This design is a 64-residue minibinder aimed at a Nudix hydrolase domain-containing protein from Dikarya. All structures and binding effects described here are model predictions, not experimental findings.

Target sequence: MSTQQQVRVGIALFILHPSSTPSNPTFLLGRRKGSHGAGTYALPGGHLEFGEDPATCAGREAMEETGLEVVDIEFFTATNDYMPDEGKHYITLWMVGRRKDESVEAEVMEKDKCEGWEWCAWEKFVEEAGEEREVEGRRYFLPMRNLLRQRAGVIPSPR

Starting binder: SNQYVEPVAEILRENLEELLEDGDATEEDIREYMQSALGIFKPLGAEDEFLDYFSEEEKERYLN

Here is the predicted structure of the unmutated complex.
Amino acid sequence: MSTQQQVRVGIALFILHPSSTPSNPTFLLGRRKGSHGAGTYALPGGHLEFGEDPATCAGREAMEETGLEVVDIEFFTATNDYMPDEGKHYITLWMVGRRKDESVEAEVMEKDKCEGWEWCAWEKFVEEAGEEREVEGRRYFLPMRNLLRQRAGVIPSPR
Amino acid sequence: SNQYVEPVAEILRENLEELLEDGDATEEDIREYMQSALGIFKPLGAEDEFLDYFSEEEKERYLN
């Protein structure tokens, strides 16, 4: 009996707040709803579509999910995200960009998939994700935890 | 820019090596994985970088 072996590409976008610094960027974060990883925090993102450039995908998903136009989108790293409890395996491309209009705030455009958007500092994310057990804080979607483990010292920098 | 291609190709090769070491994986499983992995790079015009990890014999065995 053969096992179906599928790997897919996921896109996750760090939308950086203008207060970001190279060692402590602030980025948009939202709580997942309705699918795998429900109740955990993740970035705007989704699946790479056939023939689509990753930066284009990141911008499209950001608009669809947050209503934000994001510009200057660049790749900065990739992670291997095997999620056997969900029956899923992704390679996640981590992209970084900024709002075209920094006075515009994110909206929950897909209410069945996201509970809200908030700004999160990198140092807070690292602190919360590093305490996997019993923390009175946010629980992070597995790829975000894998980012810290697999890419120590790689930080989404402004510019 | 295609800065993601080399990091992604490396990850996919490492996953293949783990699959090859799995005693329960069939040759069909390996072919399905290879086709999925190649499919990631074809629309991006970057399949050559992934294929550089494989000998001509491996490509013949798993991609045909």

The binder's first helix lies across the target's strands, from Phe75 to Asn80 and His89. Its second helix runs past the target's Val7 and Val9 to the loop around Phe50. Each variant is built on, and compared with, the incumbent, meaning the best design so far.

## Variant 1: Y4W and N15R

Y4W with N15R would impair recognition of the target. True?

Prediction: True, recognition is impaired.

The binder's Tyr4 rests on the target's Pro54, Phe75 and Leu93, while its Asn15 hydrogen-bonds to Asn80 and His89. Both replacements are bulkier and may not fit. The variant has no reliable placement, so its contacts are unknown.

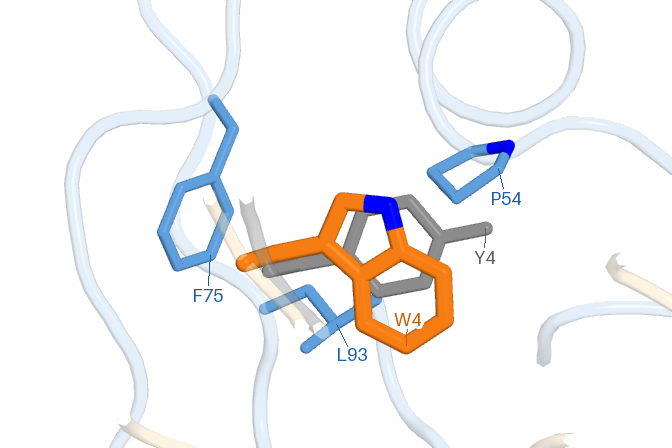
Y4W beside Pro54, Phe75 and Leu93, with the old side chain gray, the new one orange and target residues blue. Throughout, dashed lines are the polar contacts of just the one model drawn; the text counts only contacts that most of the models share.

## Variant 2: P7M and N15H

Do P7M and N15H make the binder bind better?

Prediction: No, it binds worse.

The binder's Pro7 sets a compact ring against the target's Phe75. Methionine is longer and floppier, and histidine changes the hydrogen-bonding geometry at position 15. Either could explain why no convincing complex emerges.

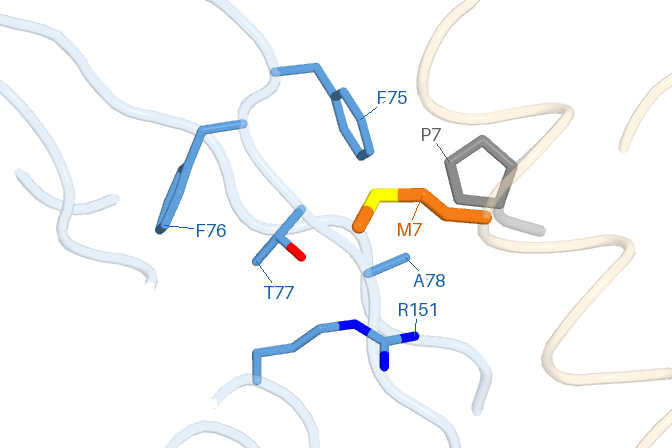
P7M near target residues Phe75 to Ala78 and Arg151.

## Variant 3: I11D and I40S

Can I11D and I40S be regarded as beneficial for target engagement?

Prediction: No, they are detrimental.

The binder's Ile11 nestles among the target's Ala78, Thr79, Asn80 and Ile91, and its Ile40 covers Val9. Small polar replacements probably sacrifice hydrophobic packing on both helices, and burying aspartate's charge is costly. The binding mode becomes uncertain.

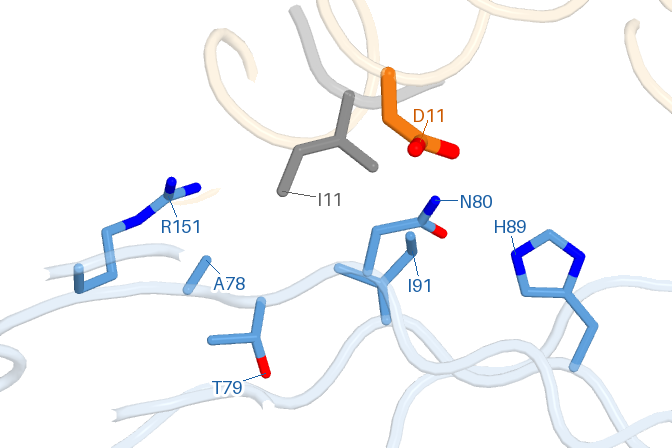
I11D, overlaid on the incumbent's pose, near target residues including Ala78, Asn80 and Ile91.

## Variant 4: E17K and K59Y

E17K with K59Y would impair recognition. True?

Prediction: Not true; recognition improves greatly.

Neither position touches the target consistently, before or after. Elsewhere, the binder's Leu19, Tyr33 and Ala37 gain contacts with the target's Met1, His89 and Val7, respectively. The binder's Asn15 loses its hydrogen bond to His89, and its Asp29 leaves Gln5. An indirect effect on the helices is possible, but the contacts do not settle the cause. Both replacements carry forward in the new incumbent.

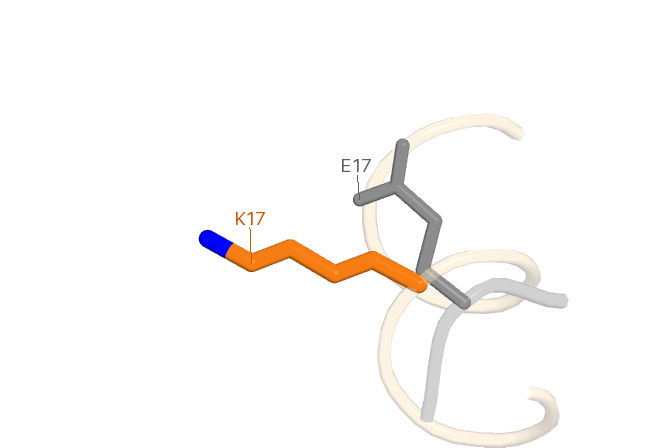
E17K, with no target residue close enough to draw.

## Variant 5: I11L and D29S

Do I11L and D29S strengthen binding?

Prediction: No, binding is much weaker.

Leucine is as hydrophobic as the binder's Ile11 but branches differently, which may matter against the target's Ala78 and Ile91. The binder's Asp29, now touching the target's Thr3, changes too. With no dependable pose, the two effects cannot be separated.

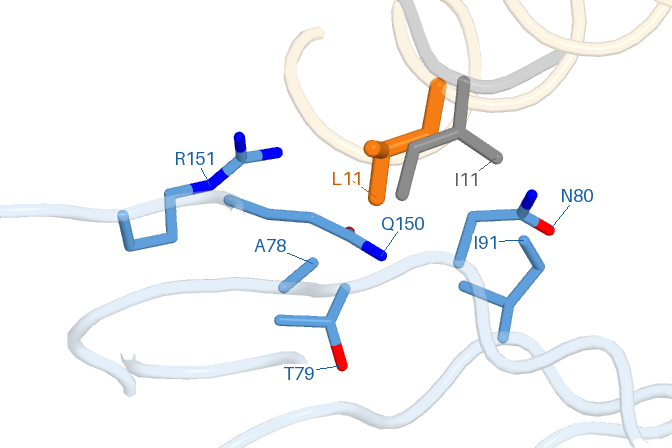
I11L near target residues including Ala78, Thr79, Asn80 and Ile91.

## Variant 6: E18I and A37S

Are E18I and A37S beneficial for engagement?

Prediction: No, they are strongly detrimental.

The binder's Ala37 sits against the target's Val7, which serine only grazes. A hydroxyl may suit that nonpolar spot poorly. Ile18 loses glutamate's faint touch on the target's Met1, and the binder's Leu19, Phe41 and Leu44 also shed contacts.

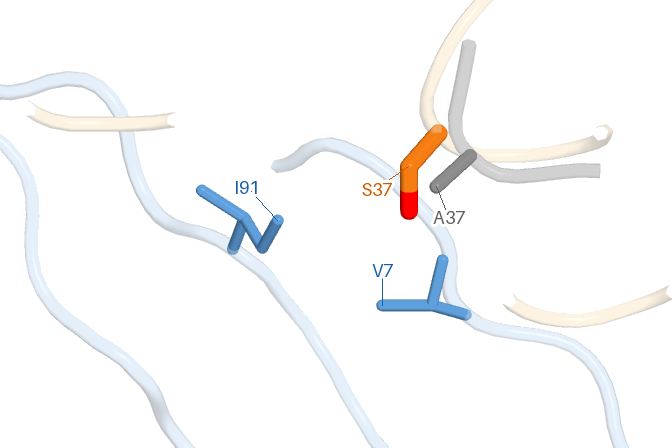
A37S beside the target's Val7 and Ile91.

## Variant 7: A37G and F41Y

A37G with F41Y would impair recognition. True?

Prediction: True, and severely.

Glycine removes the methyl group facing the target's Val7 and tends to loosen helices. Tyrosine adds a hydroxyl to the binder ring that meets the target's Val9. Both plausibly weaken this hydrophobic patch, though the variant cannot be placed reliably.

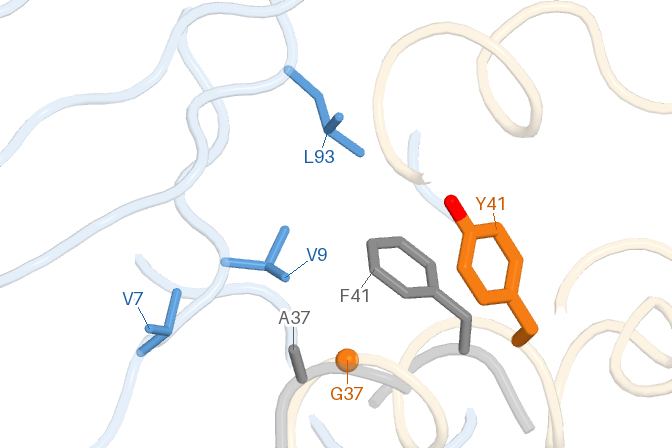
F41Y and A37G near the target's Val7, Val9 and Leu93.

## Variant 8: F41L and L44Q

Do F41L and L44Q improve binding?

Prediction: No, binding declines.

Leu41 no longer keeps phenylalanine's contact with the target's Val9. The binder's Leu44 lies against the target's Gly51 and Glu52, whereas glutamine only brushes Glu52. Contacts elsewhere come and go, and a restored hydrogen bond from the binder's Asn15 to His89 evidently does not compensate.

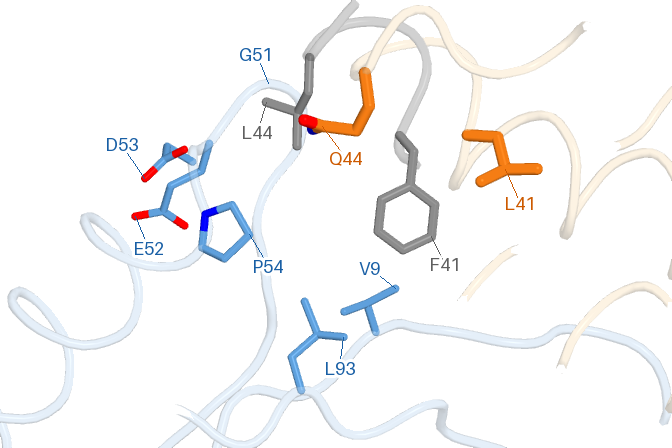
L44Q and F41L near target residues including Val9, Gly51 and Glu52.

## Variant 9: P7K and D22S

Can P7K and D22S be considered helpful for engagement?

Prediction: No, they are very harmful.

Lys7 still meets the target's Phe75 but brings a positive charge close to its Arg151, so repulsion may contribute. Position 22 has no lasting contact either way. The binder shifts, losing the Leu19, Tyr33 and Ala37 contacts gained in variant 4.

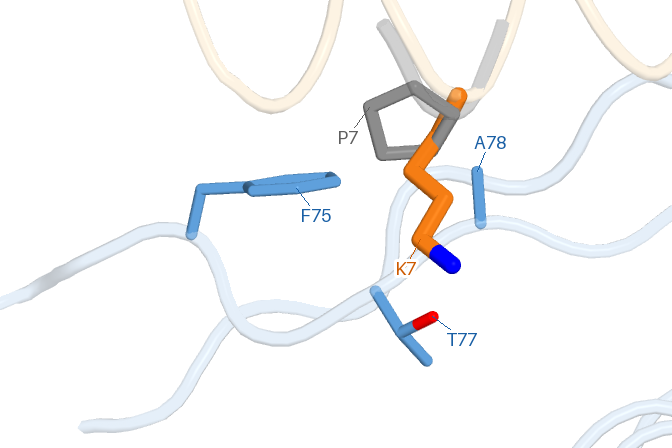
P7K beside the target's Phe75, Thr77 and Ala78.

## Variant 10: I11V and Y33F

I11V with Y33F would impair recognition. True?

Prediction: True, recognition falls sharply.

Valine trims a carbon from the binder's Ile11, possibly leaving a gap over the target's strands. Phenylalanine removes the hydroxyl from the binder's Tyr33, which touches the target's Val7 and His89. Conservative as both look, the model finds no trustworthy arrangement.

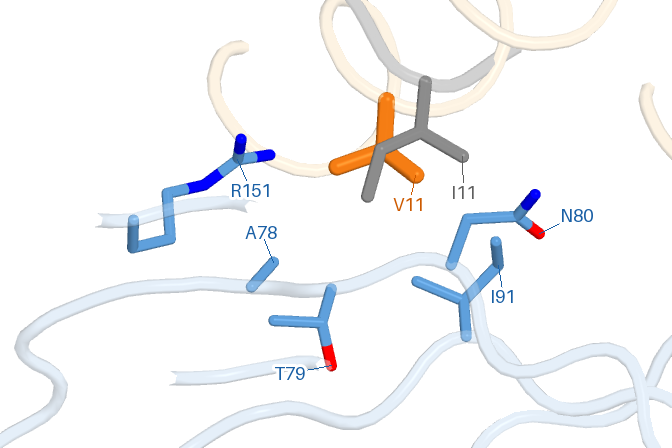
I11V near target residues including Ala78, Asn80 and Ile91.

## Variant 11: P7D and N15F

Do P7D and N15F make binding tighter?

Prediction: No, it becomes far weaker.

The binder's Asn15 touches the target's Met1 and hydrogen-bonds to Asn80, a bond phenylalanine's side chain cannot make. Aspartate puts a charge against the target's Phe75, and the pose is unresolved. Since variants with methionine, lysine and aspartate all lose, proline's shape may matter more than charge at position 7.

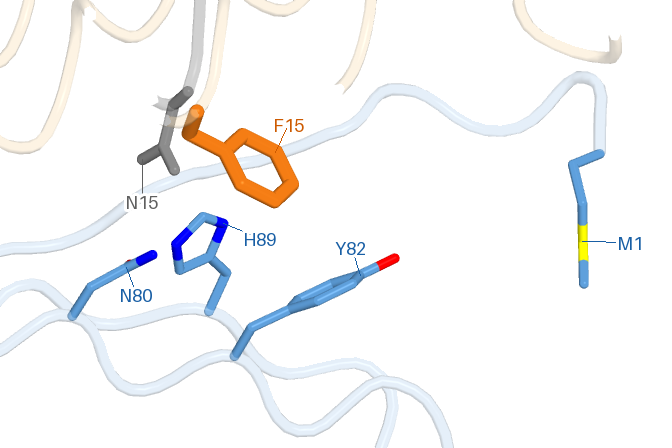
N15F among the target's Met1, Asn80, Tyr82 and His89.

## Variant 12: L16F and M34L

Are L16F and M34L good for engagement?

Prediction: No, they are highly detrimental.

Neither position has a stable target contact in either design. Yet the binder moves, and its Leu19, Tyr33 and Ala37 lose their contacts with Met1, His89 and Val7. Altered packing within the binder might be responsible.

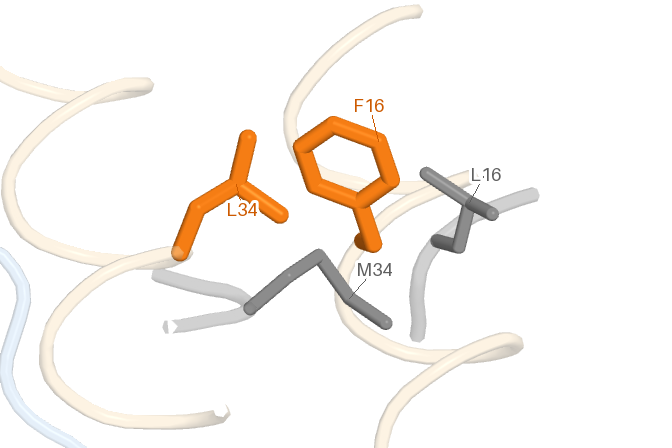
L16F and M34L, with no target residue near enough to draw.

## Variant 13: V8A and D29P

V8A with D29P would impair recognition. True?

Prediction: True, by a wide margin.

Alanine offers less surface than the binder's Val8 to the target's Ile91. Proline replaces the aspartate touching the target's Thr3 and could strain the second helix. No credible pose is available to test either idea.

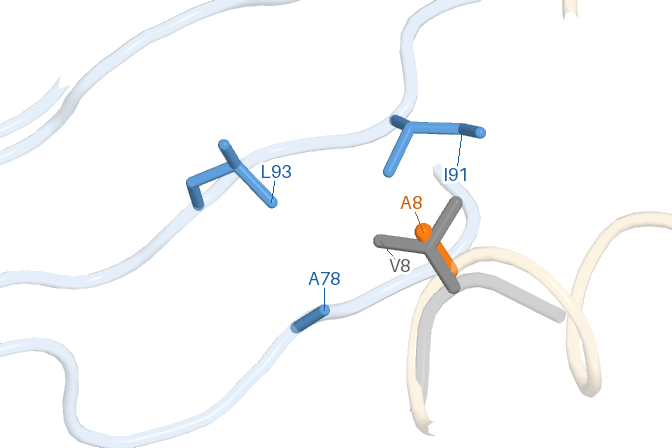
V8A near the target's Ala78, Ile91 and Leu93.

## Variant 14: I40V and L44N

Do I40V and L44N improve binding?

Prediction: No, binding stays about the same.

The binder's Ile40 contacts the target's Arg8 and Val9. Valine keeps Val9, adds Leu48, Glu49 and Phe50, and forms a backbone-to-backbone hydrogen bond with Gly51. Asn44 only skims Gly51 to Asp53, and the binder's Leu19 and Ala37 lose contacts. Gains and losses may cancel, and the incumbent stays.

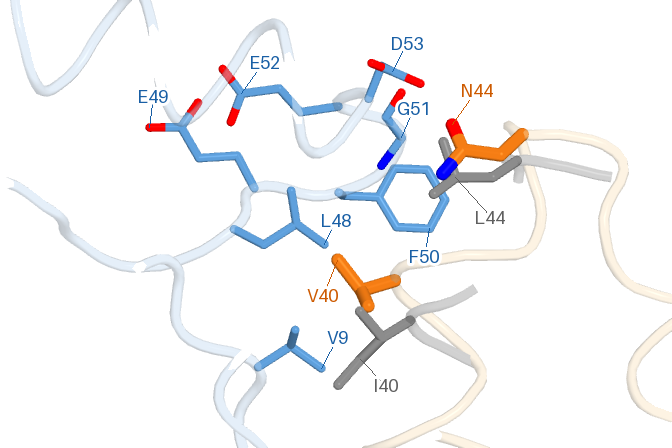
I40V and L44N beside the target's Val9 and Leu48 to Asp53.

## Variant 15: Q3L and Y4V

Can Q3L and Y4V be regarded as beneficial?

Prediction: No, engagement suffers greatly.

Leu3 makes scant contact with the target's Phe75, where glutamine rested. Val4 keeps Phe75 but trades tyrosine's Pro54 contact for Leu93. The binder repositions, perhaps because valine cannot fill the space of an aromatic ring.

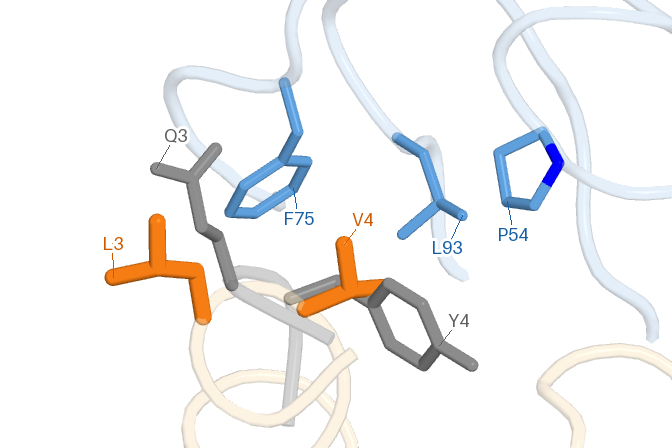
Y4V and Q3L near the target's Pro54, Phe75 and Leu93.

## Variant 16: E18D and D22M

E18D with D22M would impair recognition. True?

Prediction: True, recognition weakens.

The shorter Asp18 loses a marginal contact with the target's Met1, and position 22 stays clear of the interface. So small a contact change does not explain the result.

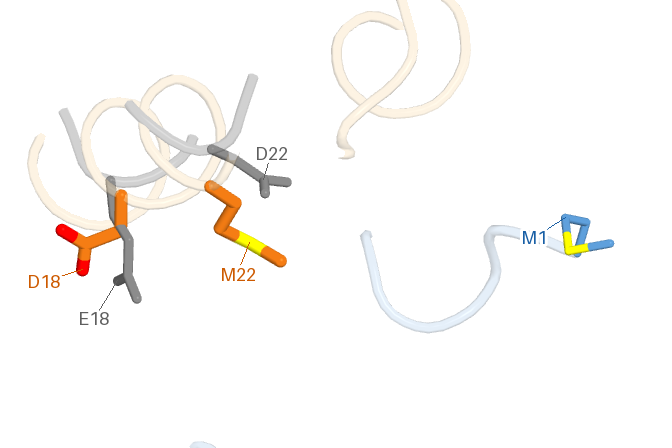
E18D and D22M, shown with the target's Met1.

## Variant 17: Y4L and P43S

Do Y4L and P43S help the binder bind?

Prediction: No, it binds less well.

Leu4 retains tyrosine's contacts with the target's Pro54 and Phe75. The binder's Pro43 lies on the target's Phe50 and Gly51, whereas serine just grazes Leu48 and Glu52, and the pose slides. Reduced nonpolar surface at either position could contribute.

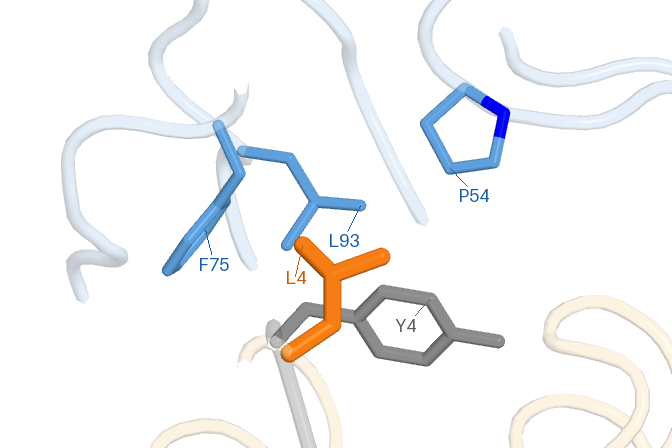
Y4L beside the target's Pro54, Phe75 and Leu93.

## Variant 18: P43L and E56K

Are P43L and E56K beneficial for engagement?

Prediction: Yes, they are strongly beneficial.

Where proline meets the target's Phe50 and Gly51, Leu43 spans Val9, Leu48, Glu49 and Phe50. A larger nonpolar side chain seems to suit this patch, consistent with the serine result. Position 56 has no persistent target contact, but its contribution cannot be excluded.

Elsewhere, the binder's Tyr4 gains Met95, its Asn15 regains the His89 hydrogen bond, and its Ile40 exchanges Arg8 for Val7. The Tyr33 contact with His89 and the Ala37 contact with Val7 disappear. Both replacements are kept.

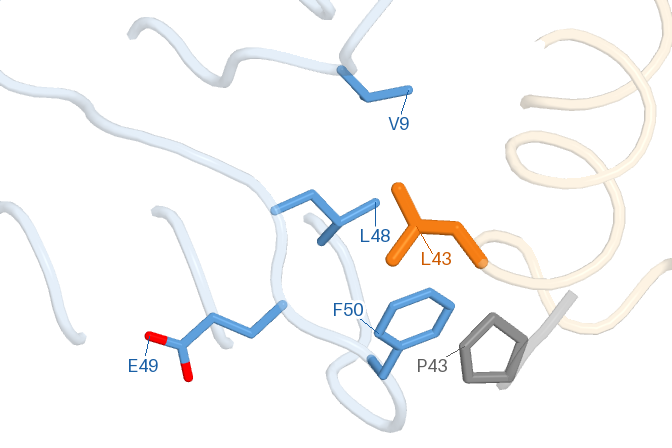
P43L against the target's Val9, Leu48, Glu49 and Phe50, with the old binder overlaid on the new pose.

## The resulting design

Variant 18 is the best overall, carrying E17K, P43L, E56K and K59Y. Its interface is confidently modelled, and its predicted binding is far better than the starting design's.

Final binder: SNQYVEPVAEILRENLKELLEDGDATEEDIREYMQSALGIFKLLGAEDEFLDYFSKEEYERYLN

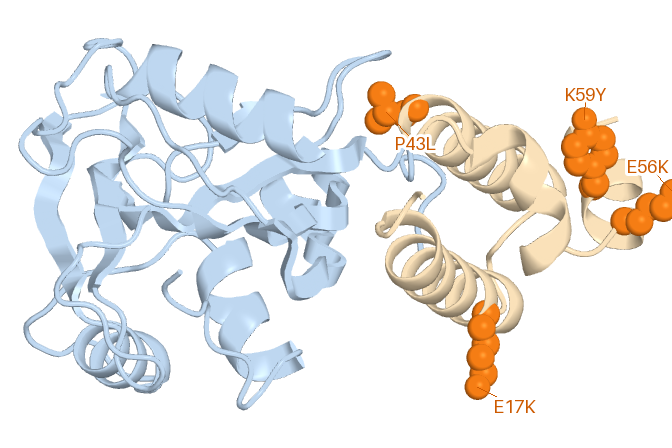
The whole final complex, with the target pale blue, the binder pale orange and side chains that differ from the start as orange spheres.

## What this target wants

Replacements always come in pairs here, so individual preferences are inferences. On the binder's first helix, the predictions favor Tyr4 and compact Pro7 against the target's Phe75, branched hydrophobic Val8 and Ile11 against Ile91, and a small amide, Asn15, hydrogen-bonding to Asn80 and His89.

On the second helix, they favor Tyr33 against the target's Val7, with Ser36 hydrogen-bonding to that residue's backbone. Position 40 suits isoleucine or perhaps valine, and position 43 suits leucine reaching Val9, Leu48 and Phe50. Keeping the binder's Ala37 and Phe41 also looks prudent.

The predictions discourage polar replacements at positions 11, 40 and 43, bulk at 15, and charge at 7. Even conservative changes to Ile11 appear risky. Positions away from the interface deserve care too, since changes there accompany both large predicted gains and large predicted losses.